Mutating a minibinder against a DUF2147 domain-containing protein

The target was a DUF2147 domain-containing protein from Bacteroidota.

Target sequence: MKAVSILVLLLATFTLQAQDIFGKWKTIDDNTGKPRSVVEIYEKDGKAYGKILKLFREPGEDPDPICDECTDYRKNQRVIGMTIITDMVRDGDEWEDGEILDPENGKVYDCKLWVEDGKLKVRGYVAFFFRTQTWLPYTGE

Starting binder sequence: SNLEDFSDEEFEELFIQIFENLGFSPGEIALIKAENLEQFKKRVKEEPDAVRKVIEMAEAAKKAREAAAAQ

Here is the predicted structure of the unmutated complex.
């Protein structure tokens, strides 16, 4: 009887923590409102990273593009499988101090990530300017 | 230069020029402007040296892109 009560209390204490950025997210094209990719966010060595798993191509688009506009080690590498979010560090309920690459234009931005209402907020910075995207949970669609 | 004395039109023109120099398209600039123009006007007035550094950074980025394209 006492052991059952202890187990119930332990289960109750897990319920909820801070939002979690890890998992698969569907990215949205700002211009069309349509999904563009699936990005998996994962932890390695205490930092967070994001890798493109899949692209949603429109008719006539290259089904397997490279990052020809990249200027770093990712230049001319395949976009599918590319790590585009790097070196994110947890700061409370947010992750920061890392970077995000846009493989369509090769630009790299300082990045902040957080979860709000079950959606991933992805904010890229240029100096003090920013733009925030909202990525949706990926359920295998 | 007297950034503090800009009209609203001059602030918007400067904003657009910064992001054009950074290599953003008109559609991208419209989205960035929607989140940032009011903060930018306030920073120009309150922190003009920070804005001058951003202007210089954007001009340097343009020159670097032009140098790379010439190769």
């Amino acid at each position: 009887m006492k052991a059952v009560s202890i187990l119930v209390l332990l289960l109750a204490t897990f319920t909820l923590q801070a939002q979690d950025i890890f998992g698969k997210w569907k990215t949205i094209d700002d211009n069309t409102g349509k999904p563009r990719s699936v990005v998996e966010i994962y932890e390695k060595d205490g930092k967070a990273y994001g890798k493109i798993l899949k692209l949603f191509r429109e008719p006539g688009e290259d089904p397997d593009p490279i990052c020809d506009e990249c200027t770093d080690y990712r230049k001319n590498q395949r976009v599918i499988g590319m790590t585009i979010i790097t070196d994110m560090v947890r700061d409370g309920d947010e992750w920061e101090d890392g970077e995000i690459l846009d493989p369509e234009n090769g630009k790299v931005y300082d990045c902040k990530l957080w979860v709000e209402d079950g959606k991933l907020k992805v904010r890229g910075y240029v100096a003090f300017f920013f733009r925030t995207q909202t990525w949706l949970p990926y359920t295998g669609e | 230069s007297n950034l503090e004395d800009f009209s609203d039109e001059e602030f918007e023109e400067l904003f657009i020029q910064i992001f054009e120099n950074l290599g953003f398209s008109p559609g991208e600039i419209a989205l960035i402007k929607a989140e940032n123009l009011e903060q930018f006007k306030k920073r120009v007035k309150e922190e003009p040296d920070a804005v001058r550094k951003v202007i210089e950074m954007a001009e340097a980025a343009k020159k670097a892109r032009e140098a790379a394209a010439a190769q």

Every structure and every change in binding described here came from prediction, not from measurement.

1. Phe15→Leu, in the binder's first helix, was predicted to be advantageous. The phenylalanine had packed against Phe129 of the target, and the leucine did the same, so an aliphatic side chain could do the job. Elsewhere, binder Glu35 came to rest against target Thr132, and binder Gln39 gained a hydrogen bond to the backbone of target Phe128. The smaller residue may have let the binder settle more closely. This mutant became the running best.

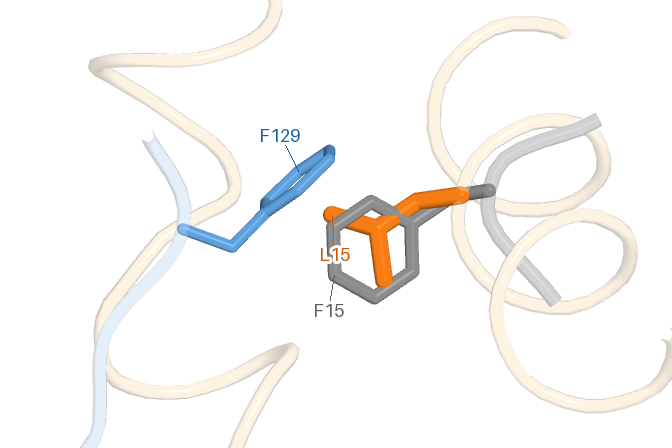
Phe15→Leu beside target Phe129, with the old side chain in gray, the new one in orange and target residues in blue. Throughout, dashed lines are the polar contacts of just the one model drawn; the text goes by what most predictions agree on, which may be fewer bonds.

2. With Phe19→Tyr, one turn along the same helix, predicted binding was sharply reduced. Phe19 had also lain against target Phe129, but the tyrosine mutant could not be placed on the target with confidence. The two residues differ only by a hydroxyl, which perhaps found neither room nor a hydrogen-bond partner in these hydrophobic surroundings. Phe19 was retained.

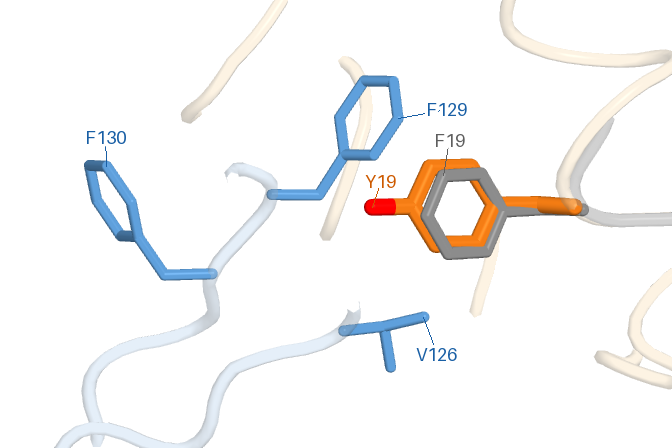
Phe19→Tyr laid onto the earlier design's pose, with target Val126, Phe129 and Phe130.

3. Val54→Glu, in the third helix, was predicted to be severely damaging. The valine had made a nonpolar contact with target Phe128, and with glutamate there was no reliable model of the complex. A carboxylate pressed against a phenyl ring would give up water and get little in return, which was the likely difficulty. The mutation was discarded.

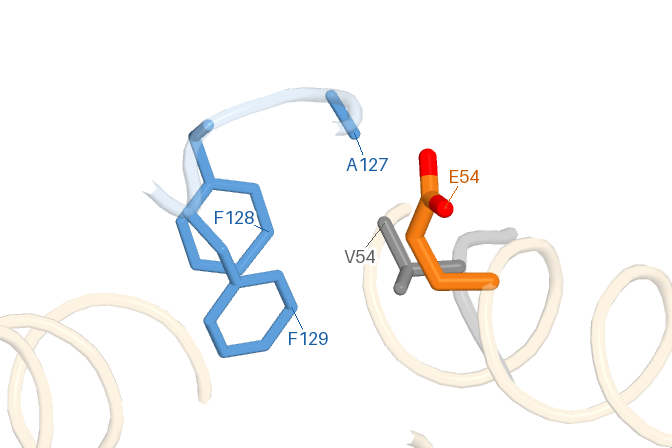
Val54→Glu with target Ala127, Phe128 and Phe129.

4. Glu28→Arg, in the second helix, left predicted binding essentially unchanged. The glutamate had sat near the like charge of target Asp102 while hydrogen bonding to target Asn105. Arginine formed a salt bridge with Asp102 but gave up the bond to Asn105. One polar interaction seemed to have been traded for another of similar worth, and the running best kept Glu28.

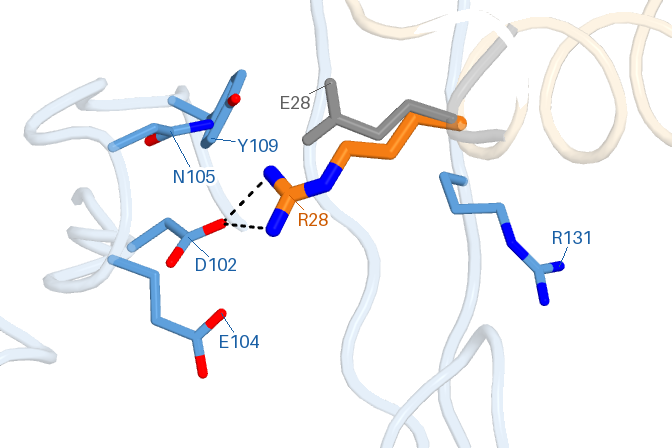
Glu28→Arg with target Asp102, Glu104, Asn105, Tyr109 and Arg131.

5. The predicted effect of Arg43→Glu, also in the second helix, was strongly negative. Both side chains packed against target Phe128, although the mutant lost the hydrogen bond from binder Gln39 to that residue's backbone. Contact alone evidently was not enough. An aromatic face generally suits the flat, positive end of arginine much better than a carboxylate, and that may have been the difference. Arg43 stayed.

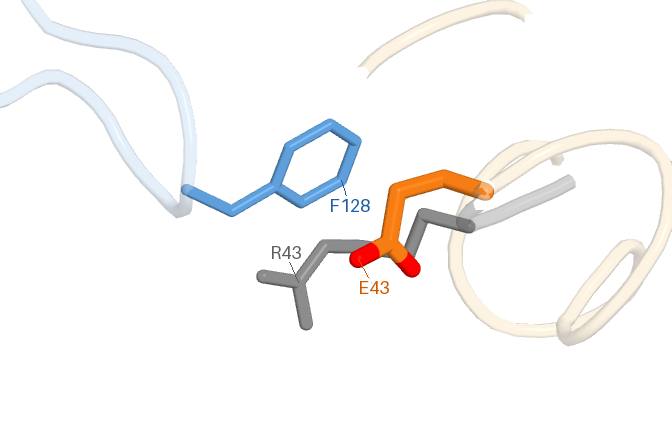
Arg43→Glu beside target Phe128.

6. Predicted affinity rose with Phe11→Val, in the first helix. Neither residue made a lasting contact with the target, and the only change at the interface was the loss of the Gln39 hydrogen bond, which thus appeared dispensable. The contacts did not explain the gain, though an effect on the packing of the binder's own helices was possible. Val11 joined Leu15 in the running best.

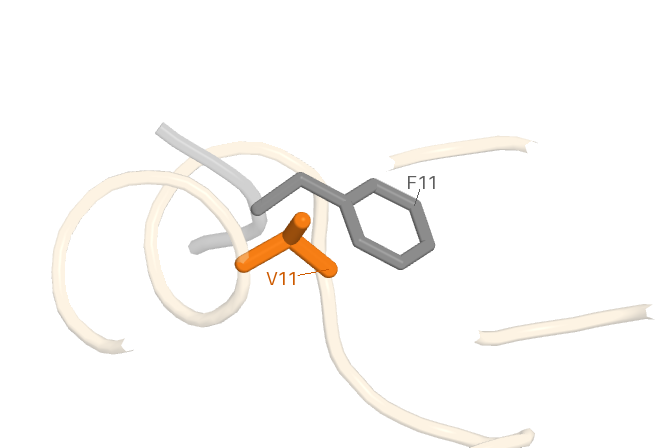
Phe11→Val, with no target residue near enough to be drawn.

7. Ile32→Trp, in the second helix, greatly improved predicted binding. The isoleucine had reached only target Arg131. Tryptophan kept that contact and spread across target Tyr109, Val126, Phe129 and Phe130, so its broad indole ring apparently covered a hydrophobic patch that had been left underused. Binder Glu35 lost its packing against Phe130 and one of its hydrogen bonds, to Thr132, but this seemed a small price. Trp32 was carried forward.

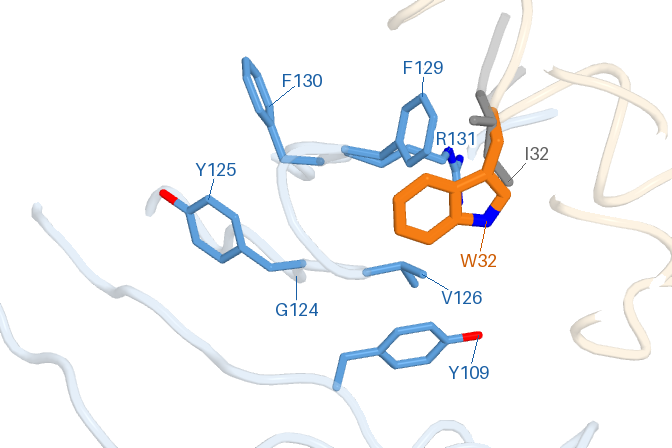
Ile32→Trp with target Tyr109, Gly124, Tyr125, Val126, Phe129, Phe130 and Arg131.

8. When the same position was changed again, Trp32→Arg, predicted affinity fell. Arginine touched only target Arg131, leaving the rest of the patch. Binder Glu35 recovered the interactions it had just lost, and binder Leu22 packed against target Val126, but these did not compensate. A flexible, charged side chain was presumably a poor substitute for the indole, particularly beside another arginine. The running best kept its tryptophan.

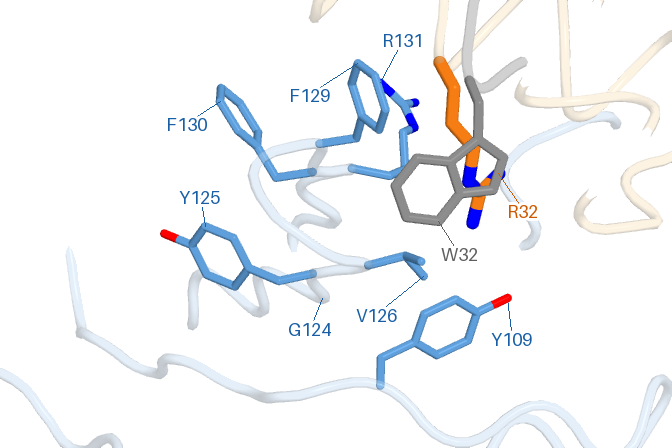
Trp32→Arg with target Tyr109, Gly124, Tyr125, Val126, Phe129, Phe130 and Arg131.

9. Leu22→Met, in the first helix, was predicted to be tolerated, with no clear gain or loss. The leucine had only grazed target Lys107 and Val126, whereas the longer methionine packed properly against Val126. That contact may have been too peripheral to matter, or offset by the cost of ordering a more flexible side chain. Leu22 remained.

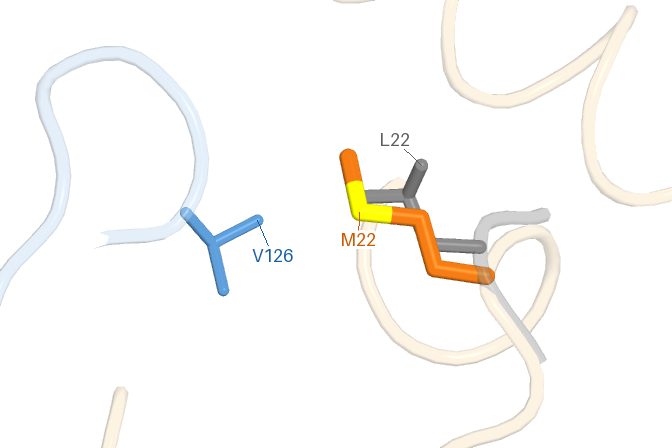
Leu22→Met beside target Val126.

10. Arg43→Glu, now made in the design carrying Val11 and Trp32, was predicted to be highly damaging. Arg43 had still been lying against target Phe128, and this time the mutant had no dependable bound pose. The running best already lacked the Gln39 hydrogen bond, so the charge reversal itself looked the likelier cause on both occasions. The arginine was again kept.

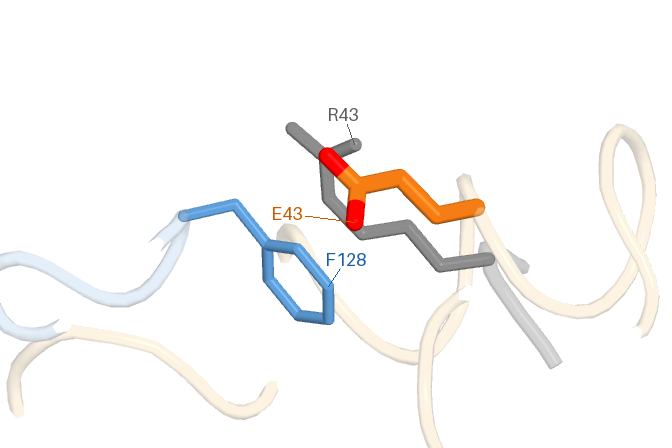
Arg43→Glu laid onto the earlier design's pose, beside target Phe128.

11. Predicted binding was about the same after Phe40→Leu, in the second helix. Like the phenylalanine, leucine packed against target Phe128 and Phe129, although binder Leu15 lost touch with Phe129. The position seemed to need hydrophobic bulk more than an aromatic ring as such. With nothing gained, Phe40 stayed in the running best.

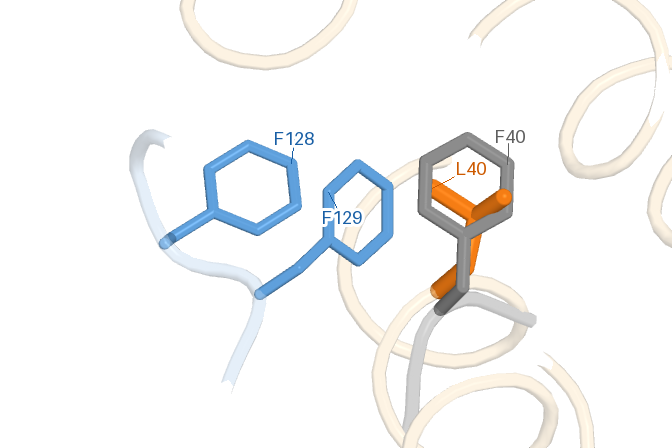
Phe40→Leu with target Phe128 and Phe129.

12. Val54→Phe caused a steep fall in predicted affinity. The valine had rested on target Ala127 and Phe128, and the phenylalanine reached Val126 and Phe129 as well, so a wider contact was not a better one. The ring may have crowded this target loop or disturbed the binder's own packing. Together with the glutamate mutant, this suggested that position 54 needed to be both small and nonpolar, and Val54 was retained.

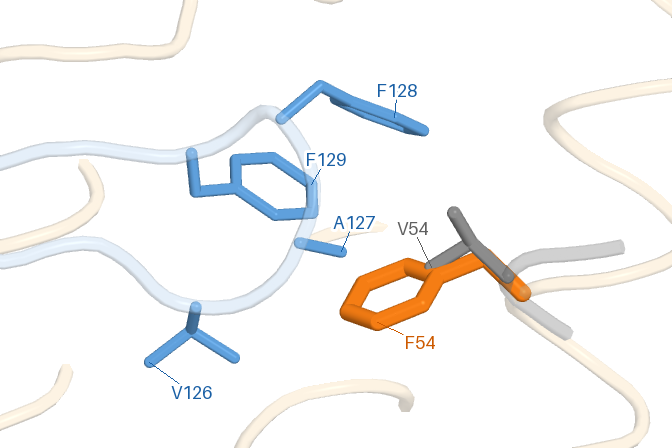
Val54→Phe with target Val126, Ala127, Phe128 and Phe129.

13. For Glu35→Asp, in the second helix, the predicted effect was negative and large. In the running best, the glutamate packed along target Arg131, formed a salt bridge with it and hydrogen bonded to the backbone of target Thr132. The aspartate mutant gave no trustworthy pose. Its charge was the same, so the missing methylene probably left the carboxylate short of its partners. Glu35 was kept.

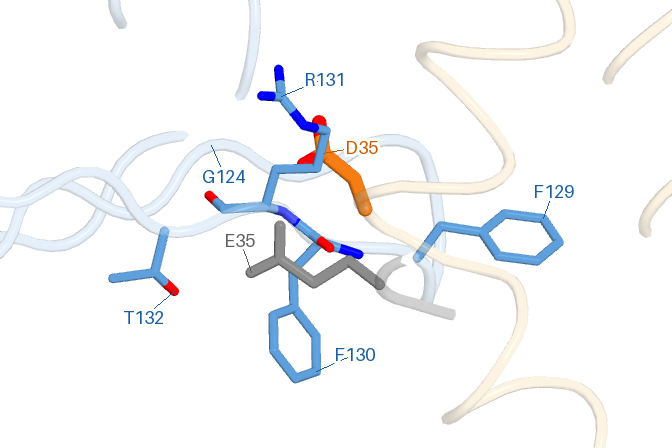
Glu35→Asp laid onto the earlier design's pose, with target Gly124, Phe129, Phe130, Arg131 and Thr132.

14. Trp32→Tyr reduced predicted binding. Tyrosine held on to target Val126, Phe130 and Arg131 but no longer reached Tyr109 or Phe129, and binder Glu35 lost its salt bridge with Arg131. Being aromatic was apparently not sufficient. Of the residues tried here, only tryptophan spanned the whole patch, and it stayed in place.

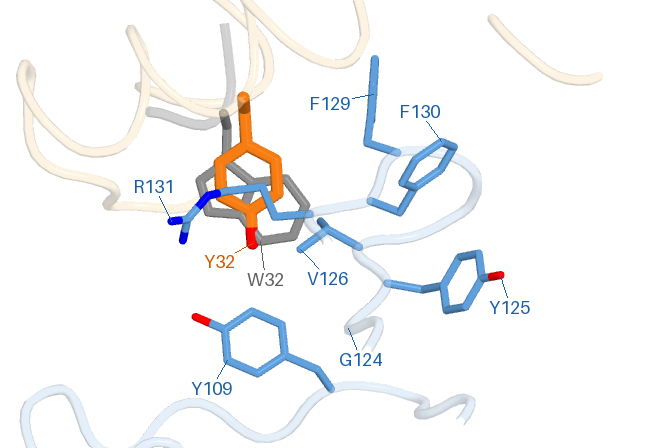
Trp32→Tyr with target Tyr109, Gly124, Tyr125, Val126, Phe129, Phe130 and Arg131.

15. Met57→Leu, in the third helix, was predicted to be neutral. The methionine had packed against target Ala127, while the shorter leucine made no consistent contact with the target. That touch on a small loop residue therefore seemed to contribute little. The running best was left as it was.

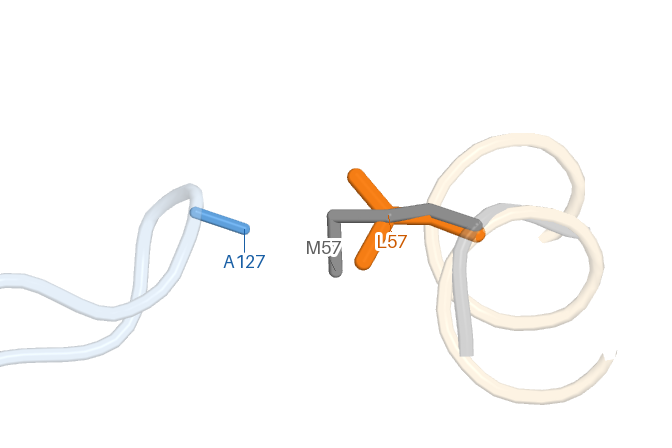
Met57→Leu beside target Ala127.

16. Phe19→Ile, in the first helix, was predicted to be damaging. The isoleucine failed to maintain the contact that phenylalanine had made with target Phe129. Binder Val54 picked up a contact with Phe129, and binder Leu22 one with Val126, without making up the loss. Since tyrosine had also fared badly, the site appeared to want the reach of a phenyl ring with no polar tip. Phe19 was retained.

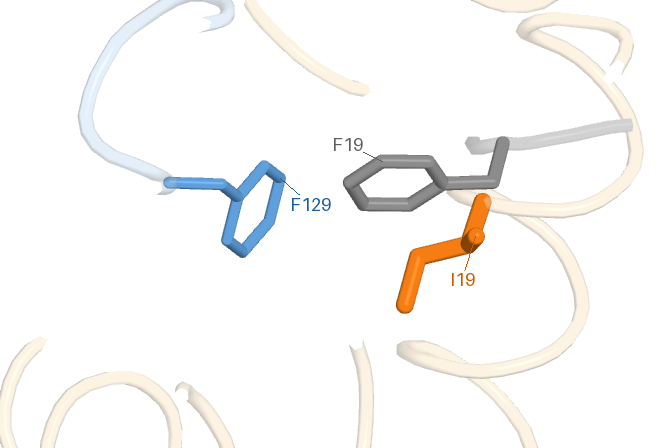
Phe19→Ile beside target Phe129.

The best design overall was the mutant from step 7, which combined Phe11→Val, Phe15→Leu and Ile32→Trp. Its predicted binding was greatly improved over the starting design, and its interface was modelled with confidence.

Final binder sequence: SNLEDFSDEEVEELLIQIFENLGFSPGEIALWKAENLEQFKKRVKEEPDAVRKVIEMAEAAKKAREAAAAQ

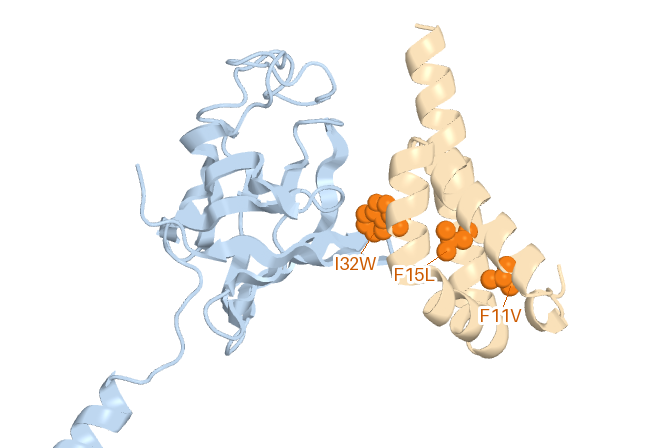
The whole final complex, with the target in pale blue, the binder in pale orange and the side chains that differ from the start as orange spheres.

The predictions favored a binder that enclosed the target's hydrophobic stretch from Val126 to Phe130 with side chains of the right size. Binder Leu15, Ile18, Phe19, Asn36 and Phe40 surrounded target Phe129, while binder Phe40, Arg43, Val51 and Val54 met target Phe128. The largest gain came from tryptophan at position 32, lying across target Tyr109, Val126, Phe129, Phe130 and Arg131. Among the residues tried, the models also preferred phenylalanine at 19, leucine at 15, a small nonpolar valine at 54, arginine at 43 and, away from the interface, valine at 11.

On the polar side, they favored a full-length glutamate at 35, able to reach target Arg131 and the Thr132 backbone. Hydrogen bonds from binder Asn36 to the target's Phe130 backbone and from the binder's Gly23 backbone to target Lys107 also persisted, though neither was tested by mutation. Positions 22, 28, 40 and 57 each accepted the one substitution tried, with no predicted benefit. The changes to avoid, according to the predictions, were negative charge beside target Phe128, a bulky ring at 54, a hydroxyl or a shorter side chain at 19, a shorter acid at 35 and anything smaller than tryptophan at 32.